# Changing an antibody Fv against a RelE/ParE family toxin

The target is a type II toxin-antitoxin system RelE/ParE family toxin.

Target sequence: MRLVISPMAEQDIEEIGDYIALDNPARALSFIEELYQQCRRIGETPKLYRRRDELGKGVRGCPYGRYLIVFSNKQDEARIERVLHMARDPGPHFAE

Starting Fv, with heavy chain (HC) and light chain (LC) each numbered sequentially: VH: EVQLVESGGGLVQPGGSLRLSCAASGFTFSFYNMNWVRQAPGKGLEWVGQIRTKANSYTTHYAESVKGRFTISRDDSKNSLYLQMNSLKTEDTAVYYCARTLWILQVMAYWGQGTTVTVSS VL: DIVMTQTPLSLSVTPGQPASISCKSSQSLLNSNQFTRLNWVLQKPGQSPQRLIYEVTIDPSGVPDRFSGSGSGTDFTLKISRVEAEDVGVYYCMQNLSLSTFGQGTKLEIK

The two are predicted to dock like this:
């Protein structure tokens, strides 16, 4: 299955990396690598993950650490839409 | 928005020196490894070198073709990347790009417009 | 340095037909964390380089789904299922396992 990472998800990953790197640059890199591995697992079996329709039409979520990987799944594509901190309200991010 | 703007290119004679700059904006420059990539006229892309962040002691790495002649530096307070080129050769004639990585897999994702260096008698 | 070898170096394709570009590395691009450090870069005429595919198979948003990457170890392939006029340019494979090195580039032209 094709794995696509959206511009907003790339920005989210950049911000996560920047945040962790303030105190632990080596952990920032290793954590981002872990997030990427989870994104690949999503791309392999996207339907294993819970639907999160409250976040937007046709989206699913995968918790990882304190973050939620939010993605959509089409016929041949898994698209990573956002990577959000779970303490935030993700609803407004997917309006429309 | 991420912007990278190279400058300092020009005409120089063989054996001469030139210093290129890359002005960065739209991101926290000090968090990112930065790269120089060049392209000779009508030729392919050639990686020149990389400088890492303060957290990695600003370690630099170079392609063998430029090692000992080129020096990459950065000034995080000025959001600037530099390439000092010494003992220039005609084969150093190229467009020089600076490039920023992403955290994801350290891929080069943002490129400047390039600055042209011509080494000719 | 890890040497990256592309074939072909030039490719002329009728619109709507598939294209395939091979990239071989002088050593395995698999790192200790099981990432394969192989990327594809496109340079369209008169433009700066842009990423096309990373980690062998991942497309950034905005890359058409007719582009796909595959391979492992030392052998990698970029495929375009149906070439369009906008696909003209030079395609580079690039490794970022040890330093960085580009392949020679493959120039794609429309026939």
């Amino acid at each position: 299955m094709r794995l696509v990472i959206s511009p907003m998800a790339e920005q989210d990953i950049e911000e996560i990396g920047d945040y962790i790197a303030l105190d632990n640059p080596a952990r920032a890199l290793s954590f981002i690598e872990e997030l990427y591995q989870q994104c690949r697992r999503i791309g392999e079996t996207p339907k294993l993950y819970r639907r999160r329709d409250e976040l937007g039409k046709g989206v699913r979520g995968c918790p990882y650490g304190r973050y939620l990987i939010v993605f959509s799944n089409k016929q041949d594509e898994a698209r990573i839409e956002r990577v959000l901190h779970m303490a935030r309200d993700p609803g407004p991010h997917f309006a429309e | 928005e991420v912007q990278l703007v190279e400058s300092g290119g020009g005409l120089v004679q063989p054996g001469g020196s030139l210093r290129l700059s890359c002005a960065a904006s739209g991101f926290t420059f000090s968090f990112y490894n930065m790269n120089w990539v060049r392209q000779a006229p009508g030729k392919g892309l050639e990686w020149v070198g990389q400088i890492r962040t303060k957290a990695n002691s600003y370690t630099t790495h170079y392609a063998e073709s430029v090692k000992g002649r080129f020096t990459i530096s950065r000034d995080d307070s000025k959001n600037s990347l530099y390439l000092q080129m010494n003992s220039l050769k005609t084969e150093d004639t190229a467009v020089y790009y600076c490039a920023r990585t992403l955290w994801i897999l350290q891929v080069m994702a943002y490129w400047g417009q390039g600055t042209t260096v011509t080494v000719s008698s | 340095d890890i040497v990256m070898t592309q074939t072909p170096l030039s490719l002329s394709v009728t619109p709507g037909q598939p294209a395939s570009i091979s990239c071989k590395s002088s050593q395995s691009l698999l790192n200790s964390n099981q990432f394969t450090r192989l990327n594809w870069v496109l340079q369209k005429p008169g433009q700066s380089p842009q990423r096309l595919i990373y980690e062998v198979t991942i497309d950034p948003s905005g890359v058409p789904d007719r582009f796909s990457g595959s391979g492992s170890g030392t052998d990698f392939t970029l495929k375009i299922s149906r070439v369009e006029a906008e696909d003209v340019g030079v395609y580079y494979c690039m490794q970022n396992l040890s330093l960085s090195t580009f392949g020679q580039g493959t120039k794609l032209e429309i026939k």

Every structure and every effect on binding described here is computed rather than measured.

## HC Y32F

Assume HC Y32F is introduced. Is binding to the target predicted to drop?

Result: Yes, it is predicted to drop sharply. In CDR-H1, the tyrosine rests against target E14 and hydrogen bonds to both E14 and D18. Phenylalanine keeps the ring but lacks the hydroxyl, which probably matters beside these acids. The variant cannot be placed reliably, and the start remains the working design.

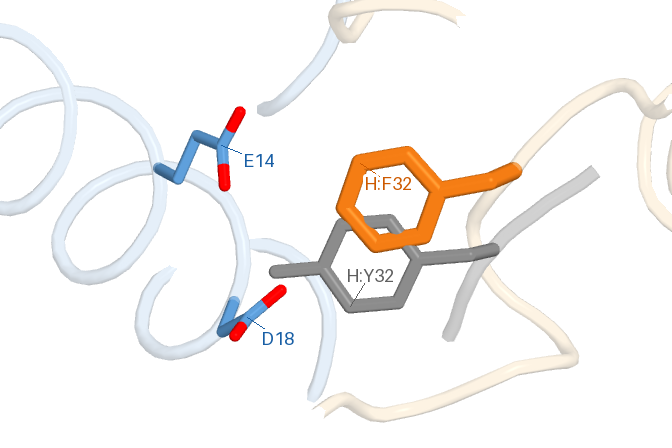
HC Y32F beside target E14 and D18, with the old side chain gray, the new one orange and target residues blue. The close-ups each come from a single predicted structure, whose polar contacts are dashed; a bond that most other predictions lack is treated as absent in the text.

## HC I104V

Does HC I104V sacrifice predicted binding strength?

Result: Yes, a great deal of it. This CDR-H3 isoleucine lies against target I13. Valine is one carbon shorter and may not reach that nonpolar partner, though the modelled complex is too uncertain to confirm it.

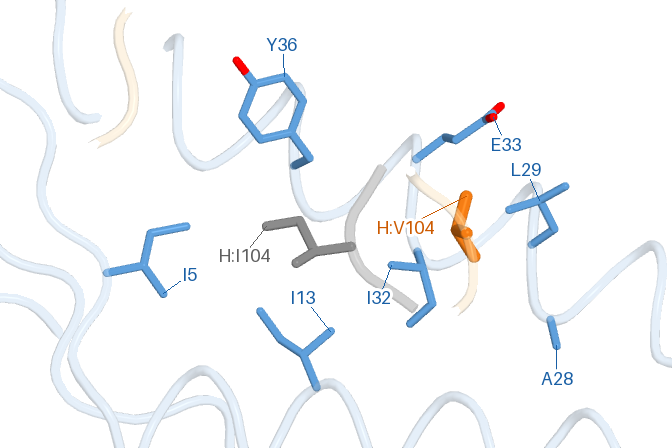
HC I104V overlaid on the earlier pose, among target I5, I13, A28, L29, I32, E33 and Y36.

## HC W103T

Does HC W103T improve predicted binding, or is it a liability?

Result: It is a severe liability. The CDR-H3 tryptophan covers target E14, G17, A21, A28 and I32, hydrogen bonds to D18, and makes a backbone hydrogen bond with E14. Glycine and alanine leave room on a helix for a broad ring, a space threonine probably cannot fill. No dependable pose emerges.

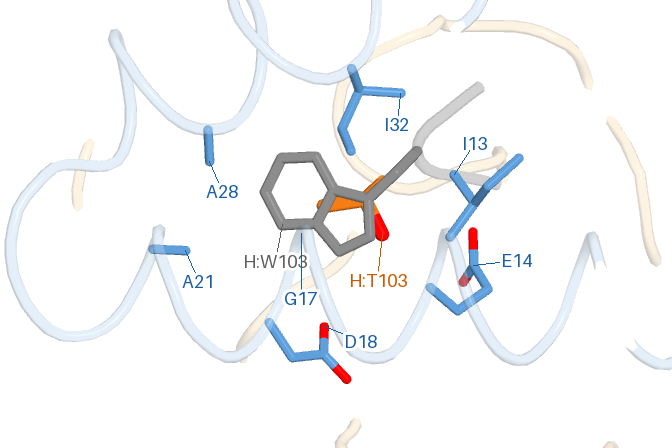
HC W103T overlaid on the earlier pose, with target E14, G17, D18, A21, A28 and I32.

## HC W103L + LC F35W

With HC W103L + LC F35W, is modelled binding tightened or loosened?

Result: Greatly loosened, by the look of it. Leucine removes the tryptophan's ring and its hydrogen bond donor, while the CDR-L1 change enlarges a ring that lies against target E33, Y36 and Q37. The new contacts are uncertain, and the blame cannot be divided between the changes.

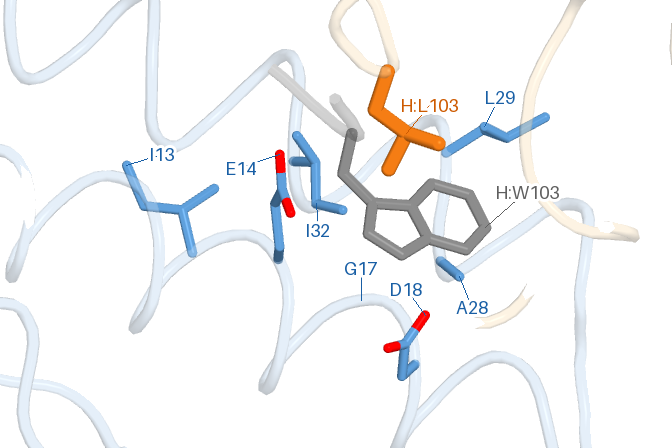
HC W103L with target I13, E14, G17, D18, A28, L29 and I32.

## HC W103Y

What would you predict HC W103Y does to target engagement?

Result: Weaker engagement is predicted. Tyrosine touches target E14, G17 and D18, but loses the hydrogen bonds and the reach to A21, A28 and I32. HC I104 gains contact with target L29 and I32, while HC F31 loses target L22, HC A55 loses target P25, and HC Y32 loses its bond to target D18. A smaller aromatic seems only a partial substitute, so tryptophan stays.

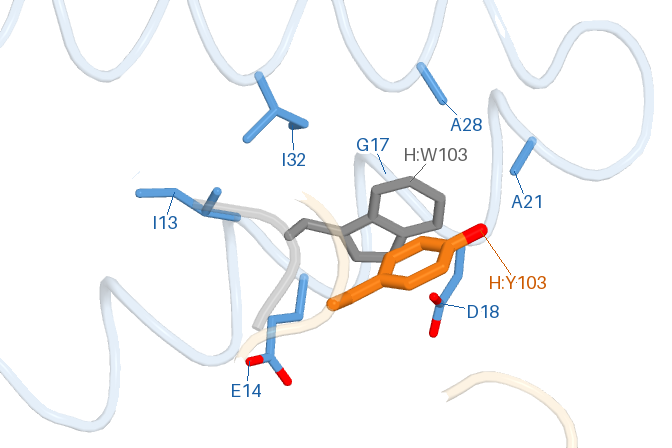
HC W103Y with target E14, G17, D18, A21, A28 and I32.

## LC D59L

Is the LC D59L variant predicted to be a poorer binder than the working design?

Result: Yes, a much poorer one. The CDR-L2 aspartate forms a salt bridge with target R2 and pairs backbone to backbone with target L3. Leucine cannot supply the charge, which may matter in this design, but its own contacts cannot be established.

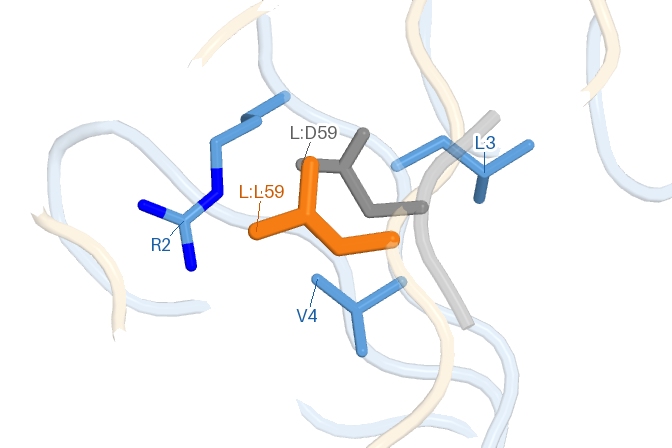
LC D59L beside target R2, L3 and V4.

## LC R37S

Suppose LC R37S is introduced. Is binding predicted to drop?

Result: Yes, steeply. The CDR-L1 arginine forms a salt bridge with target E33. Serine gives up both charge and bulk, and without a trustworthy pose either loss could be responsible.

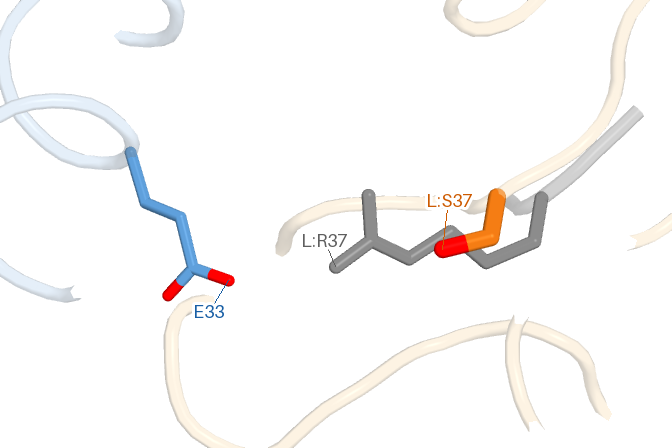
LC R37S beside target E33.

## HC F31Q

Is HC F31Q expected to sacrifice binding strength?

Result: Yes, predicted strength falls. The CDR-H1 phenylalanine leans on target D18 and L22. Flexible, polar glutamine may fail to replace those contacts, although its placement is unresolved. The start is still the working design.

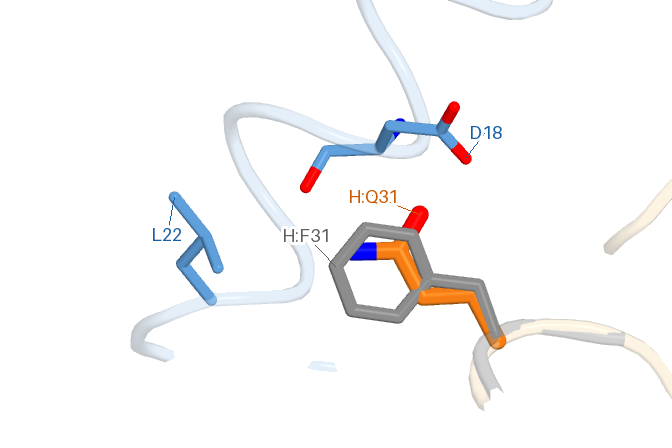
HC F31Q overlaid on the earlier pose, near target D18 and L22.

## HC T28P + LC D59L

Does HC T28P + LC D59L improve predicted binding, or is it a liability?

Result: It improves predicted binding, and both changes enter the working design. In CDR-H1, threonine has no steady partner, whereas proline meets target D18 and may stiffen the loop. The LC leucine only grazes target R2 through I5, giving up the salt bridge and backbone pairing, and LC V63 loses its backbone bond to target R2.

Because LC D59L alone fares badly, the proline appears to more than offset it. Proline alone is untested.

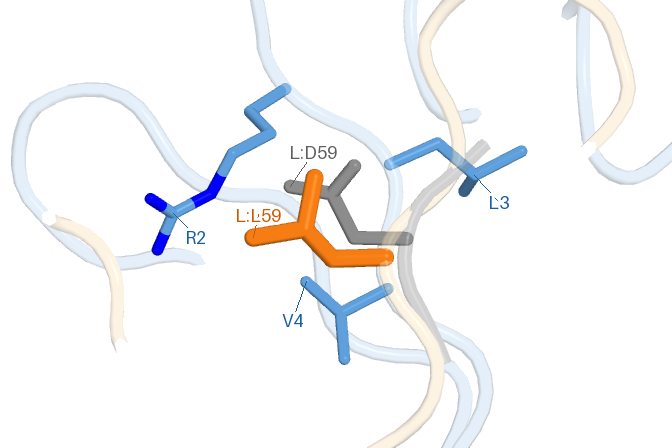
LC D59L, one change of the pair, near target R2, L3 and V4.

## LC P60H

With LC P60H, is computed binding tightened or loosened?

Result: Tightened, it appears, and the change is kept. The CDR-L2 proline only brushes target I5 and E10, and histidine only brushes E10. These contacts do not explain the gain.

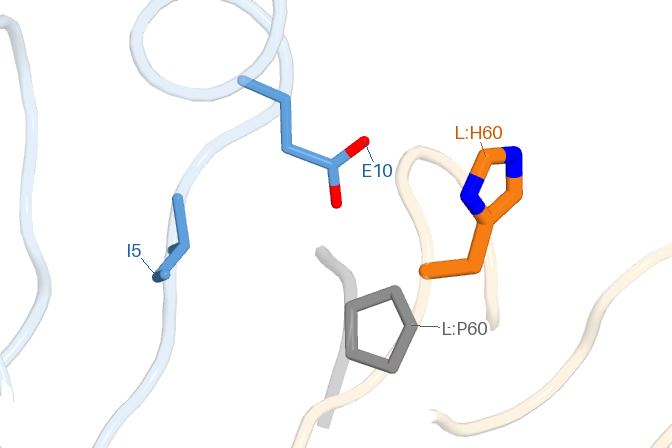
LC P60H near target I5 and E10.

## HC F31N

What consequence would you expect from HC F31N for target engagement?

Result: Predicted engagement is about the same. The ring's contacts with target D18, A21 and L22 give way to a hydrogen bond from asparagine to D18. A short polar group that meets this acid seems a fair exchange, but with no gain, phenylalanine stays.

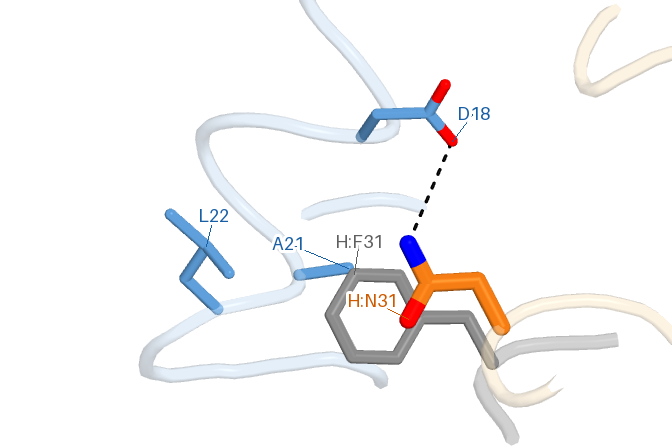
HC F31N beside target D18, A21 and L22.

## HC L102A

Is the HC L102A variant expected to be a poorer binder than the working design?

Result: No, it is predicted to be a better binder and becomes the working design. The CDR-H3 leucine presses against target E14, which alanine hardly reaches. Elsewhere, LC Y54, H60 and S61 gain hydrogen bonds to target E10, while LC R51 loses its salt bridge to it. Trimming a greasy side chain beside an acid may let the Fv settle into this arrangement.

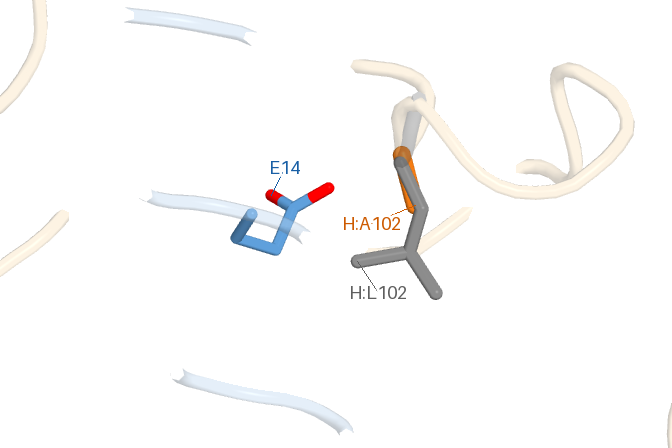
HC L102A beside target E14.

## HC F31E

Assume HC F31E is introduced. Is binding predicted to drop?

Result: Yes, it is predicted to drop. Glutamate keeps contact with target A21 and L22 and even bonds to the L22 backbone, but it brings a negative charge close to target D18. Repulsion is the likely cost, and HC A55 also loses touch with target P25.

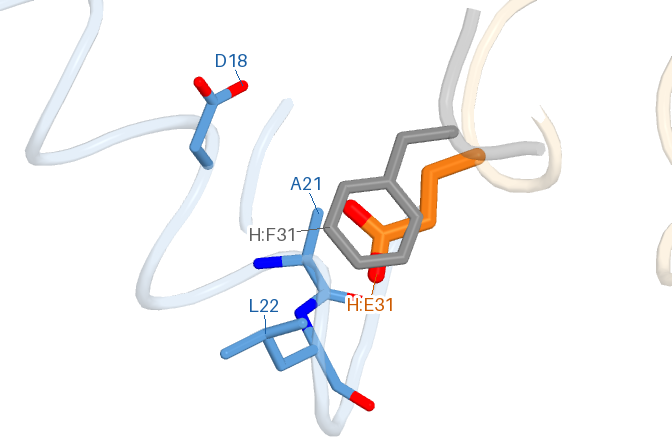
HC F31E beside target D18, A21 and L22.

## HC F31N + HC L105I

Does HC F31N + HC L105I sacrifice modelled binding strength?

Result: Yes, heavily. Asparagine now touches target A21 without bonding to D18, while the CDR-H3 isoleucine contacts target Y36, as leucine does. Its branching near the backbone could strain the loop. However, the neutral result for HC F31N predates HC L102A, so neither change can be singled out.

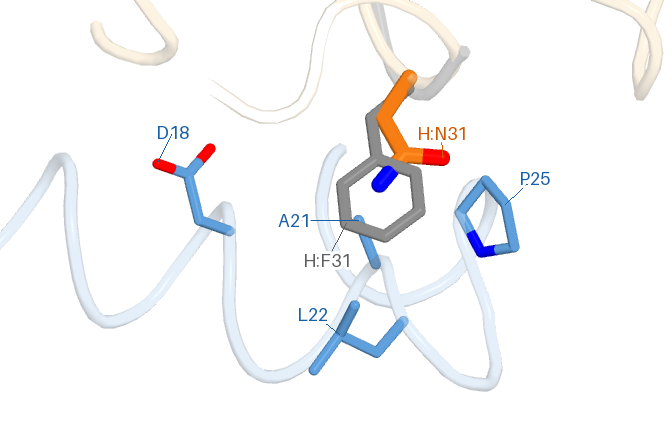
HC F31N with target D18, A21, L22 and P25.

## LC R37Y

Does LC R37Y improve predicted binding, or is it a liability?

Result: Neither; it is about neutral, and arginine stays. In this working design, arginine makes only glancing contact with target E33, as does tyrosine. The contrast with serine may reflect tyrosine's bulk, or an interface that no longer relies on the salt bridge.

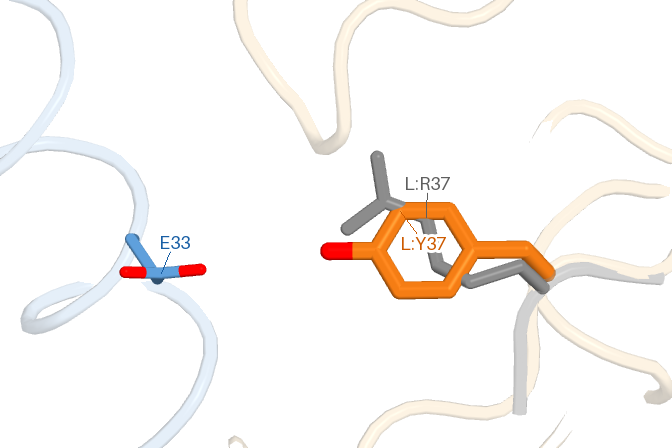
LC R37Y beside target E33.

## LC I58V

With LC I58V, is predicted binding tightened or loosened?

Result: Seemingly neither, so isoleucine stays. This CDR-L2 residue touches target L3, I5 and Y36, while valine keeps only Y36. LC S61 gains packing against target E10 as LC Y54 loses its bond there. The reach to the target's strand appears dispensable here.

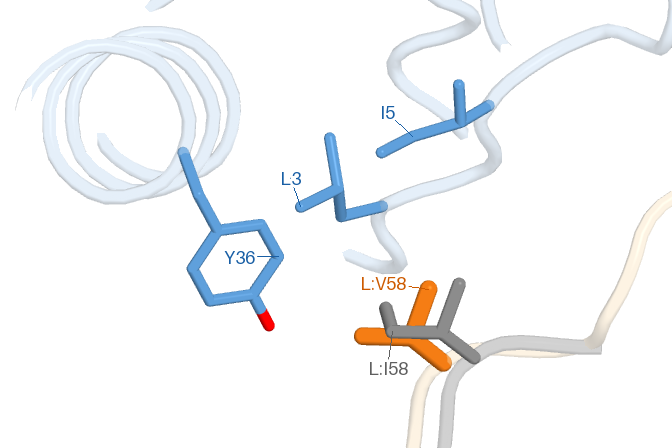
LC I58V with target L3, I5 and Y36.

## HC I104D + LC E55D

What would you predict for target engagement with HC I104D + LC E55D?

Result: Far weaker engagement is predicted. HC D104 still contacts target Y36 and adds a hydrogen bond to it, but loses target I13 and puts a negative charge near target E10. In CDR-L2, the shorter acid keeps its salt bridge with target R40 but loses its bond to Y36 and its packing against both. LC Y54 trades its bond to target E10 for contact with Y36. Repulsion and lost reach are both plausible causes, and neither change is kept.

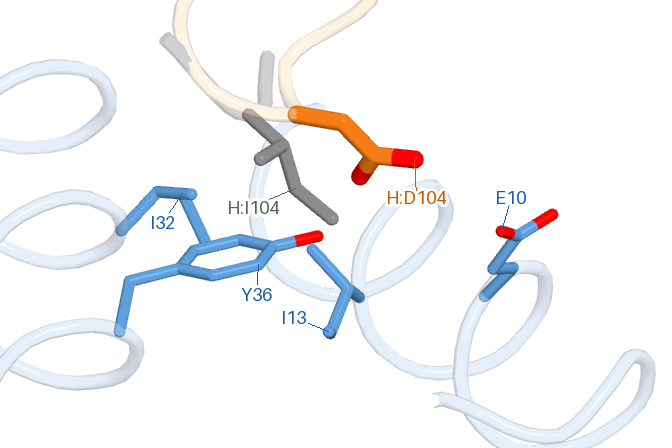
HC I104D with target E10, I13, I32 and Y36.

## The resulting design

The best design overall carries HC T28P + HC L102A + LC D59L + LC P60H and is predicted to bind far better than the start.

Final sequence: VH: EVQLVESGGGLVQPGGSLRLSCAASGFPFSFYNMNWVRQAPGKGLEWVGQIRTKANSYTTHYAESVKGRFTISRDDSKNSLYLQMNSLKTEDTAVYYCARTAWILQVMAYWGQGTTVTVSS VL: DIVMTQTPLSLSVTPGQPASISCKSSQSLLNSNQFTRLNWVLQKPGQSPQRLIYEVTILHSGVPDRFSGSGSGTDFTLKISRVEAEDVGVYYCMQNLSLSTFGQGTKLEIK

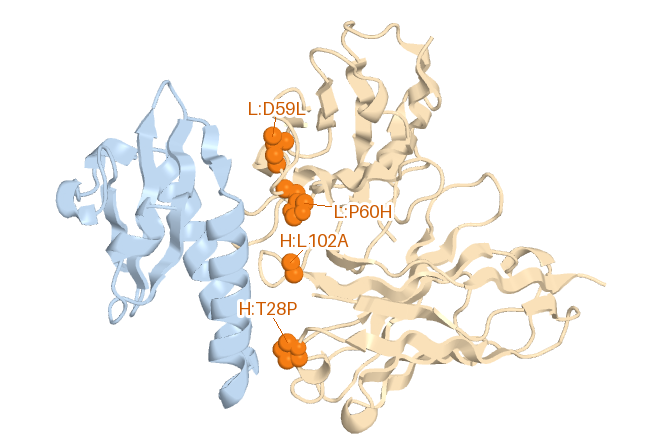
The whole final complex, with the target pale blue, the binder pale orange and side chains that differ from the start as orange spheres.

## What this target wants

The predictions favor a nonpolar CDR-H3 core against the target's helices. HC W103 spans the surface around target G17, A21 and A28, and HC I104 reaches target I13, where even valine is costly. HC L105 and LC F35 lie against target Y36, and LC E55 pairs with target R40, though these binder positions are changed only in pairs.

Around that core, the predictions favor hydrogen bond donors and positive charge facing the target's acids: HC Y32 at target D18, HC R100 at target E14, and LC Y54, H60 and S61 at target E10. They also favor a small residue at HC 102 and, at least alongside LC L59, proline at HC 28. Asparagine at HC 31, tyrosine at LC 37 and valine at LC 58 are tolerated as single changes in the designs where they are tried.

The predictions argue against shrinking HC W103 or I104, removing the hydroxyl of HC Y32, or adding acids near target D18 and probably E10. Salt bridges need judging in context: changes that remove those to target R2 or E33 are very costly in the starting design, yet the best design does without both.